# Side-chain replacements in a minibinder against arsenate reductase

The target is arsenate reductase: MTKPKVAFICTHNSCRSQIAEALGRHLASDVFDSYSAGTAPKRTINPDAVRLVKERYGIDMLANGQHNKALTDLPQVDVVITMGCGVQCPSLPAQMRQDWGLDDPTGLGDDKFNQVIDQLEERVKELKEALQTTKLGR

The starting design is a 75-residue minibinder: DFEDYERYVNYLVDFLKELGNEELYRLAKRIRELLKRKRAEELAERVARFFQEHEDAPREEMKKFFEEILSELRQ

Here is the predicted structure of the unmutated complex.
Amino acid sequence: MTKPKVAFICTHNSCRSQIAEALGRHLASDVFDSYSAGTAPKRTINPDAVRLVKERYGIDMLANGQHNKALTDLPQVDVVITMGCGVQCPSLPAQMRQDWGLDDPTGLGDDKFNQVIDQLEERVKELKEALQTTKLGR
Amino acid sequence: DFEDYERYVNYLVDFLKELGNEELYRLAKRIRELLKRKRAEELAERVARFFQEHEDAPREEMKKFFEEILSELRQ
Repeated sequence: MTKPKVAFICTHNSCRSQIAEALGRHLASDVFDSYSAGTAPKRTINPDAVRLVKERYGIDMLANGQHNKALTDLPQVDVVITMGCGVQCPSLPAQMRQDWGLDDPTGLGDDKFNQVIDQLEERVKELKEALQTTKLGR
Repeated sequence: DFEDYERYVNYLVDFLKELGNEELYRLAKRIRELLKRKRAEELAERVARFFQEHEDAPREEMKKFFEEILSELRQ
């Protein structure tokens, strides 16, 4: 049994899903492997996300192998997490799916970014705990 | 902070190198050098935000933006 693989999905893969991937690697790599992608990816990671995640956690998303990906770039995953209304991936099979319903903080200032980061941290910790008691993976 | 935007500009320079756009890469390297020398935080932030907002812009529009930043840095 290998660790479950989790894909965090948003539209552009520049903010929410990248932050989730970084936090998953930071907080939960002993329980699950983290990936991210977008349904319509941008080409770069959001600069406020890069700055704030570095400031809060010491994580350098620009240096740890994170980059913008399309859904087709993902490996086969066990869990798919979407980041709000309208993000759907019918071509991505998974044993478990959740929608975390998080706001897109792009362009809305540090307070909104930090609220979303707080929500992502909480959700990643909850997911870690849930997957510690569930036998997923292939 | 200037250091945060400087790191992001370094990322953009590397991205442009990998993309293979030689002219934009050369302009970006020049901008990076001058931003660091002058510690121009506002201009560094403008570069980071422009690219995020307009990364699909035509090559000539991107070039014009970089040339405008260079002009401001040389004042």

The site centres on a target loop running from Lys42 to Asn46 and the following helix, which carries Pro47, Asp48, Val50, Arg51 and Lys54. Other target loops contribute residues such as Ser14, Asp60 and Leu62. The binder meets this surface mainly with helix 1, helix 3 and the loop after helix 3.

All structures and binding effects described here are computed, and none has been measured. Each variant is made from, and compared with, the best design so far, called the reference.

## F51V

The replacement F51V, in helix 3, comes out ahead in the prediction and is carried forward. Phe51 rests against target Thr44, whereas valine makes no lasting target contact. Nearby contacts shift: binder Tyr8 gains packing against Thr44 but leaves target Val50, and binder Tyr11 loses a hydrogen bond. The smaller residue may leave the target loop more room to settle.

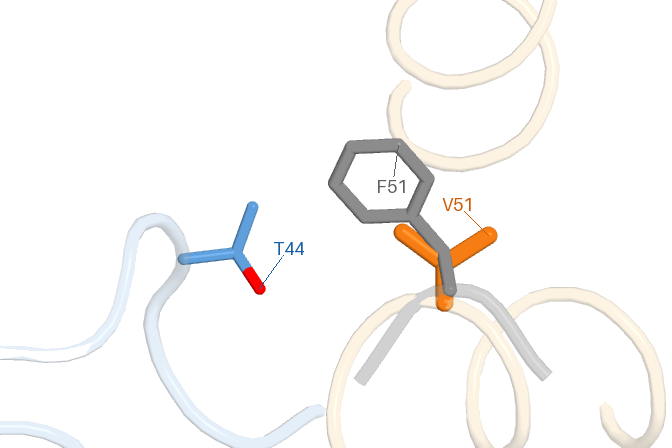
F51V beside target Thr44, with the old side chain in gray, the new one in orange and the target's residues in blue. Each close-up shows one of several predicted models, with close polar atoms joined by dashes; the text follows the consensus of the predictions, so the two can differ.

## D4I

In helix 1, D4I is predicted to strengthen binding greatly, and this variant becomes the reference. Asp4 forms a salt bridge with target Lys54 but also lies near the negative charge of target Asp60. Isoleucine instead lies against Val50 and Arg51 on the target helix. Nonpolar contact and relief from repulsion probably outweigh the lost ion pair.

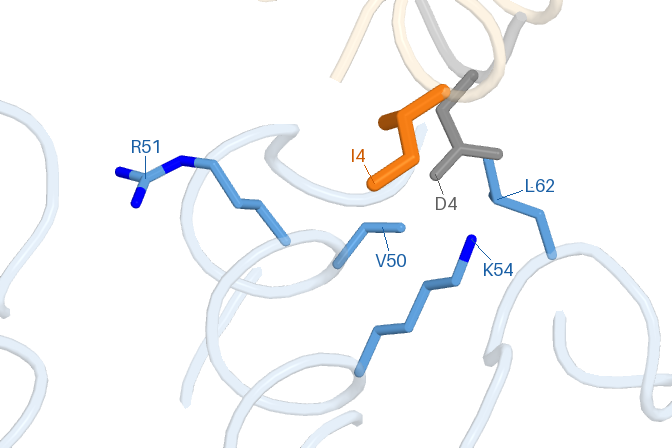
D4I among target Val50, Arg51, Lys54 and Leu62.

## F15Y

Predicted binding is essentially unchanged by F15Y, so Phe15 stays. Either ring reaches from helix 1 to target Arg43, and tyrosine adds a hydrogen bond to it. That bond may do little more than replace bonds to water.

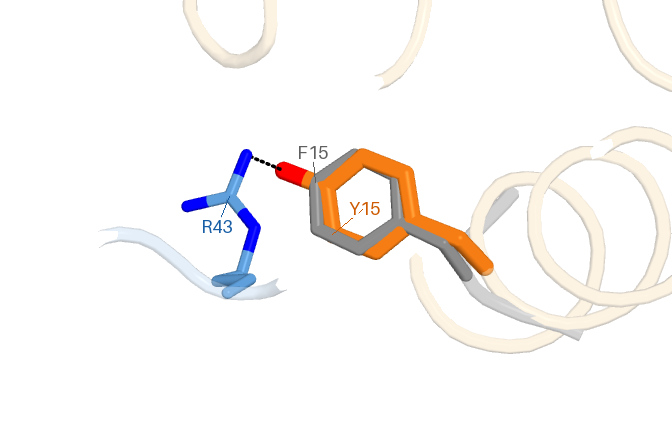
F15Y next to target Arg43.

## Y8D

The Y8D variant falls far behind in the prediction and is set aside. From helix 1, Tyr8 contacts target Thr44, Ile45, Pro47 and Leu62 and hydrogen-bonds to the Ile45 backbone. With aspartate, the binder cannot be placed reliably, so its new contacts are unknown. A short, charged side chain is presumably ill suited to this largely nonpolar patch.

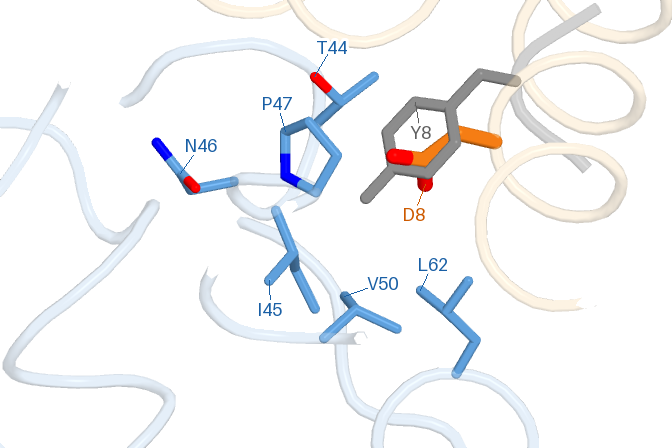
Y8D with target Thr44, Ile45, Pro47 and Leu62.

## E55Y

E55Y is predicted to weaken binding sharply and is not kept. Glu55, in the loop after helix 3, lies along target Lys42 and Arg43, with hydrogen bonds to Arg43 that involve the backbones of both residues. Tyrosine retains only the packing against Arg43, and binder Asp56 and Gln52 lose polar contacts too. The bulky ring seems to disturb the close fit between the two loops.

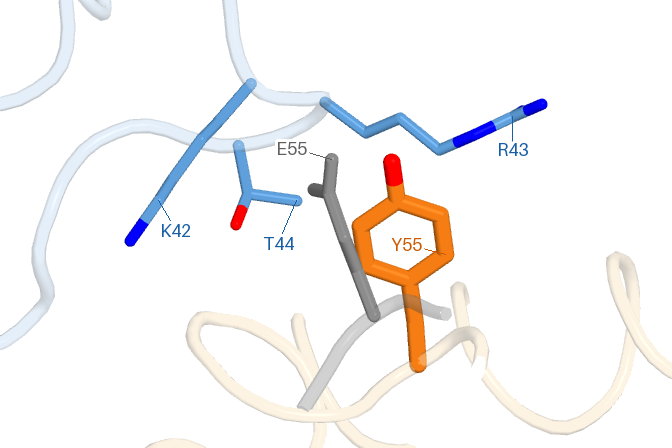
E55Y beside target Lys42, Arg43 and Thr44.

## Y8F

With Y8F, the design comes out far behind in the prediction, and Tyr8 remains. Phenylalanine touches the same target residues but lacks the hydroxyl that bonds to the Ile45 backbone. The ring alone therefore appears insufficient, perhaps because it covers a backbone polar group without offering it a partner.

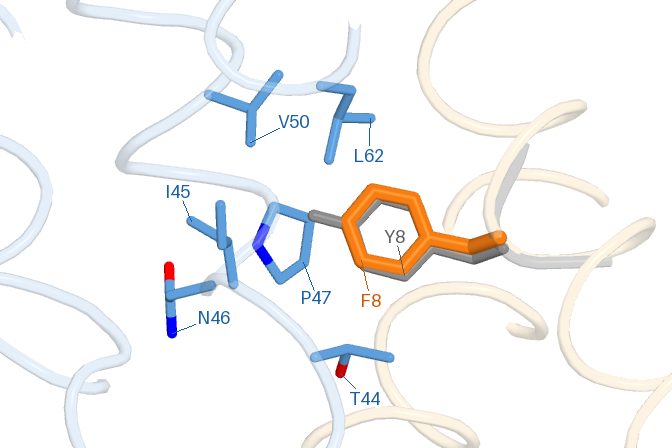
Y8F among target Thr44, Ile45, Pro47 and Leu62.

## D1S

At the binder's N terminus, D1S leaves the prediction about level and is not adopted. Asp1 forms a salt bridge with target Lys54, while serine only grazes target Arg51. An ion pair at a chain end, probably mobile and solvated, seems to be worth little.

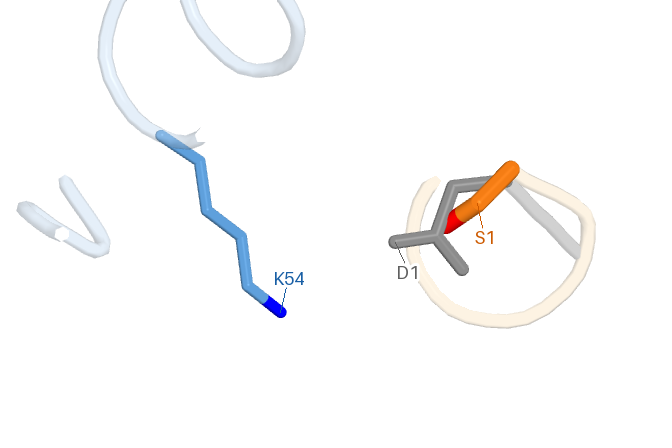
D1S near target Lys54.

## E55Q

Weaker binding is predicted for E55Q, so the reference keeps Glu55. Glutamine preserves the packing on target Lys42 and Arg43 and the hydrogen bonds to Arg43. Elsewhere, binder Gln52 loses its backbone bond to Lys42 and its packing against target Thr44, and binder Asp1 loses its salt bridge. A negative charge plausibly helps beside these basic target residues, although position 55's own contacts do not explain the loss.

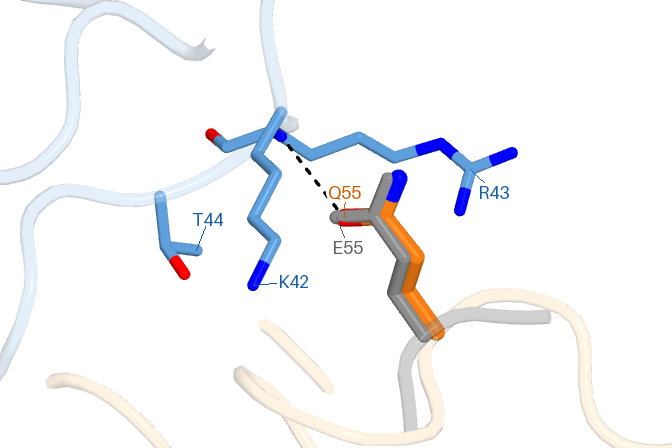
E55Q with target Lys42, Arg43 and Thr44.

## R7A

R7A makes no appreciable difference to predicted binding, and Arg7 is retained. In the reference, this helix 1 arginine leans on target Leu62, which alanine scarcely reaches. Binder Gln52 also loses its hydrogen bond to target Asn46. Neither contact appears decisive here.

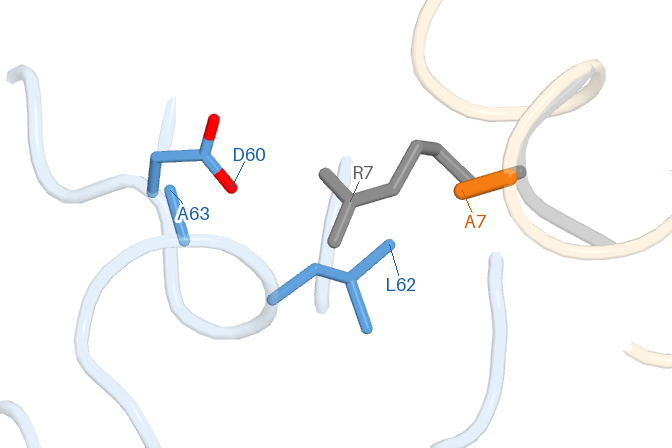
R7A facing target Asp60, Leu62 and Ala63.

## Q52N

The helix 3 replacement Q52N is predicted to strengthen binding and enters the reference. Gln52 hydrogen-bonds to target Ser14, Asn46 and the Thr44 backbone, and through its own backbone to Lys42. Asparagine keeps these bonds and adds one to the Thr44 side chain, while giving up packing against Thr44 and Ile45. Binder Tyr5 also gains a hydrogen bond to target Arg51. The shorter amide probably fits this polar cluster more closely.

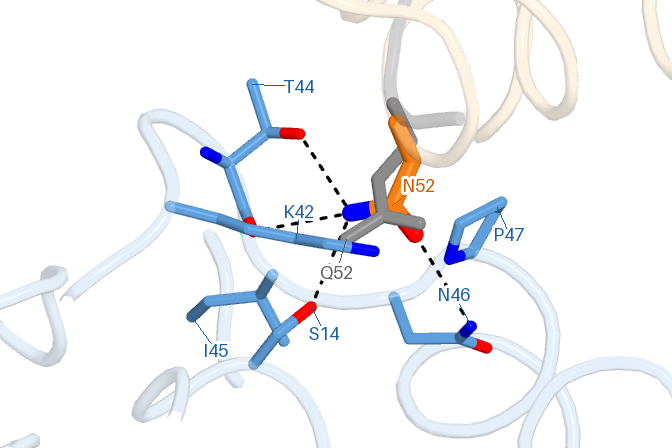
Q52N among target Ser14, Lys42, Thr44, Asn46 and Pro47.

## V51F

Restoring phenylalanine through V51F puts the design behind in the prediction, so Val51 stays. The ring presses on target Thr44, which valine only brushes, but binder Tyr11 loses its packing against target Arg43 and binder Glu55 loses its backbone bond to that residue. As with F51V, the comparison suggests that bulk here interferes with neighbouring contacts.

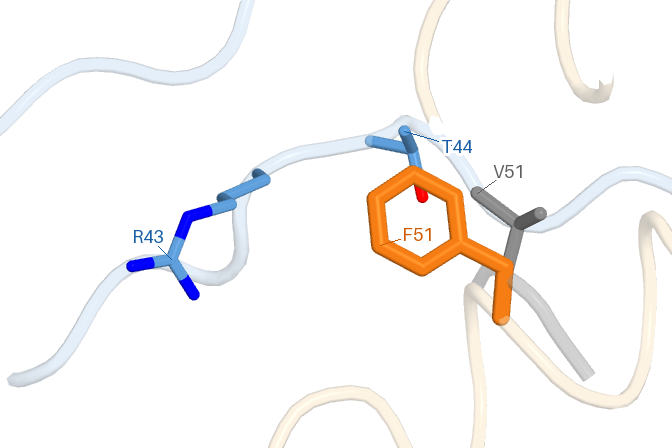
V51F beside target Arg43 and Thr44.

## Y11M

The Y11M variant is on a par with the reference in the prediction and is not carried forward. Tyr11, in helix 1, lies against target Arg43 and Thr44. Methionine contacts target Leu62 instead, and binder Tyr5 leaves target Pro47. One patch of packing may roughly compensate for another.

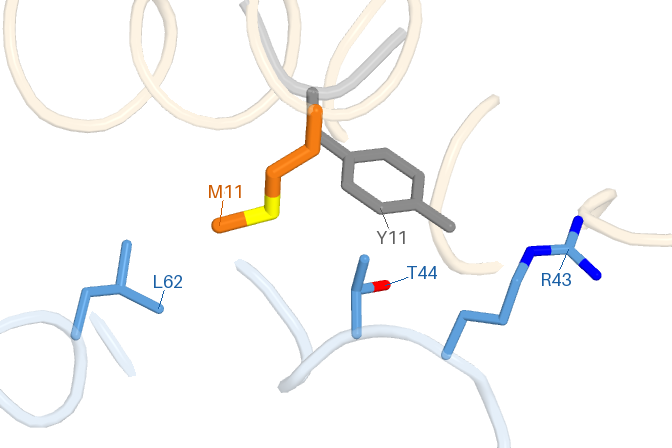
Y11M with target Arg43, Thr44 and Leu62.

## N52Y

N52Y has little net effect on predicted binding, and Asn52 remains. Tyrosine keeps the hydrogen bonds to target Ser14 and Lys42 but trades those to Thr44 and Asn46 for broader packing along the loop. Among other shifts, binder Glu55 gains a salt bridge with Lys42, while binder Tyr5 and Ala48 lose contact with target Pro47. Gains and losses appear to cancel.

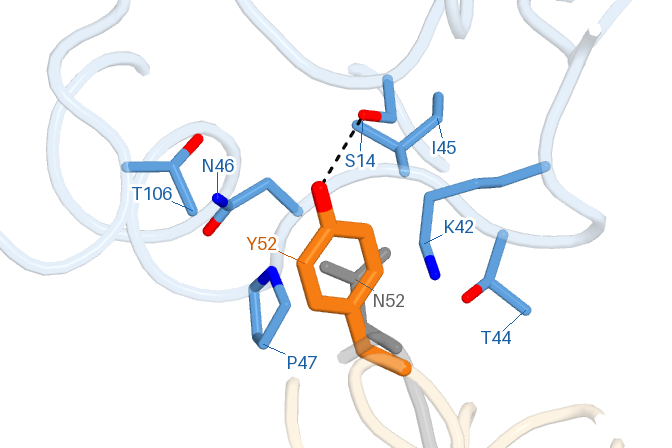
N52Y among target Ser14, Lys42, Thr44, Asn46 and Pro47.

## N52L

A large weakening of binding is predicted for N52L, which is discarded. Leucine retains the backbone bond to target Lys42 and the packing against Asn46 and Pro47, but cannot hydrogen-bond to Ser14, Thr44 or Asn46. Binder Tyr5 also loses its bond to target Arg51. Unlike tyrosine, leucine offers neither a polar group nor broader packing, which may explain the difference.

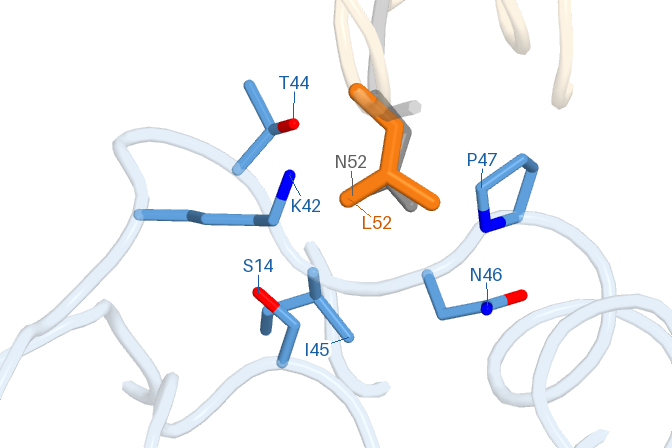
N52L with target Ser14, Thr44, Asn46 and Pro47.

## N52E

N52E comes out behind in the prediction, leaving the reference unchanged. Glutamate keeps the hydrogen bonds to target Ser14 and Asn46 and adds a salt bridge with Lys42, but loses the bonds to Thr44. Binder Tyr11 also parts from target Arg43. The new ion pair may not repay these losses and the cost of partly burying a charge.

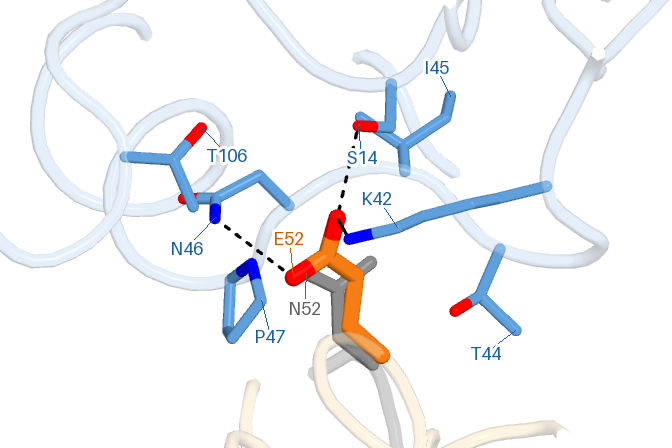
N52E beside target Ser14, Lys42, Thr44 and Asn46.

## Y8H

The replacement Y8H is predicted to weaken binding greatly and is not kept. Histidine preserves the hydrogen bond to the target Ile45 backbone and the contacts with Thr44 and Pro47, but no longer packs against Ile45 or Leu62. Binder Glu55 also loses its backbone bond to target Arg43. Together with Y8F, this suggests that position 8 needs both the hydrogen bond and the larger ring.

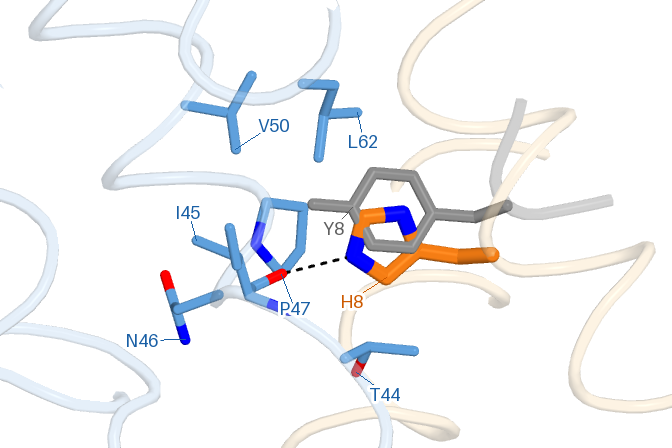
Y8H among target Thr44, Ile45, Pro47 and Leu62.

## The design with D4I, F51V and Q52N

The best design of the series combines D4I, F51V and Q52N. It comes out far ahead of the start in the prediction, and its interface is modelled with confidence.

Its sequence is: DFEIYERYVNYLVDFLKELGNEELYRLAKRIRELLKRKRAEELAERVARFVNEHEDAPREEMKKFFEEILSELRQ

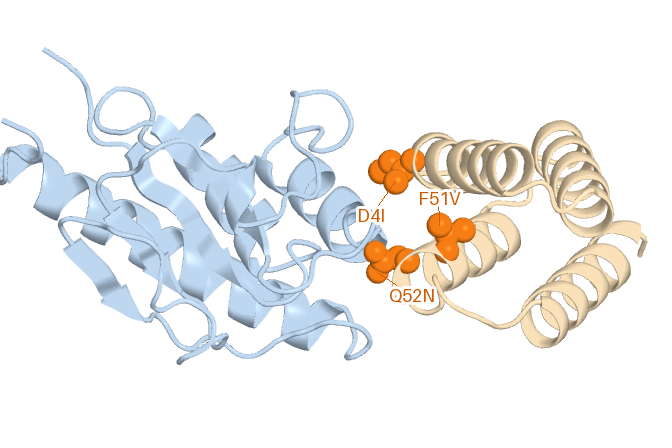
The whole final complex, with the target in pale blue, the binder in pale orange and the side chains that differ from the start as orange spheres.

## What the predictions favor

Binder positions 4, 8, 52 and 55 appear to carry the interface. The predictions favor nonpolar isoleucine at 4, against target Val50 and Arg51, and tyrosine at 8, which both covers the patch around Ile45 and bonds to its backbone. At 52 they favor asparagine, a short amide that bonds to target Ser14, Thr44 and Asn46, with tyrosine doing about as well. At 55 they favor negatively charged glutamate beside target Lys42 and Arg43.

Binder position 51 fares better with compact valine than with phenylalanine, while positions 1, 7, 11 and 15 tolerate the one replacement tried at each. The predictions argue against giving up either the hydroxyl or the ring packing at 8, against leucine or glutamate at 52, and against a neutral residue at 55, especially a bulky one.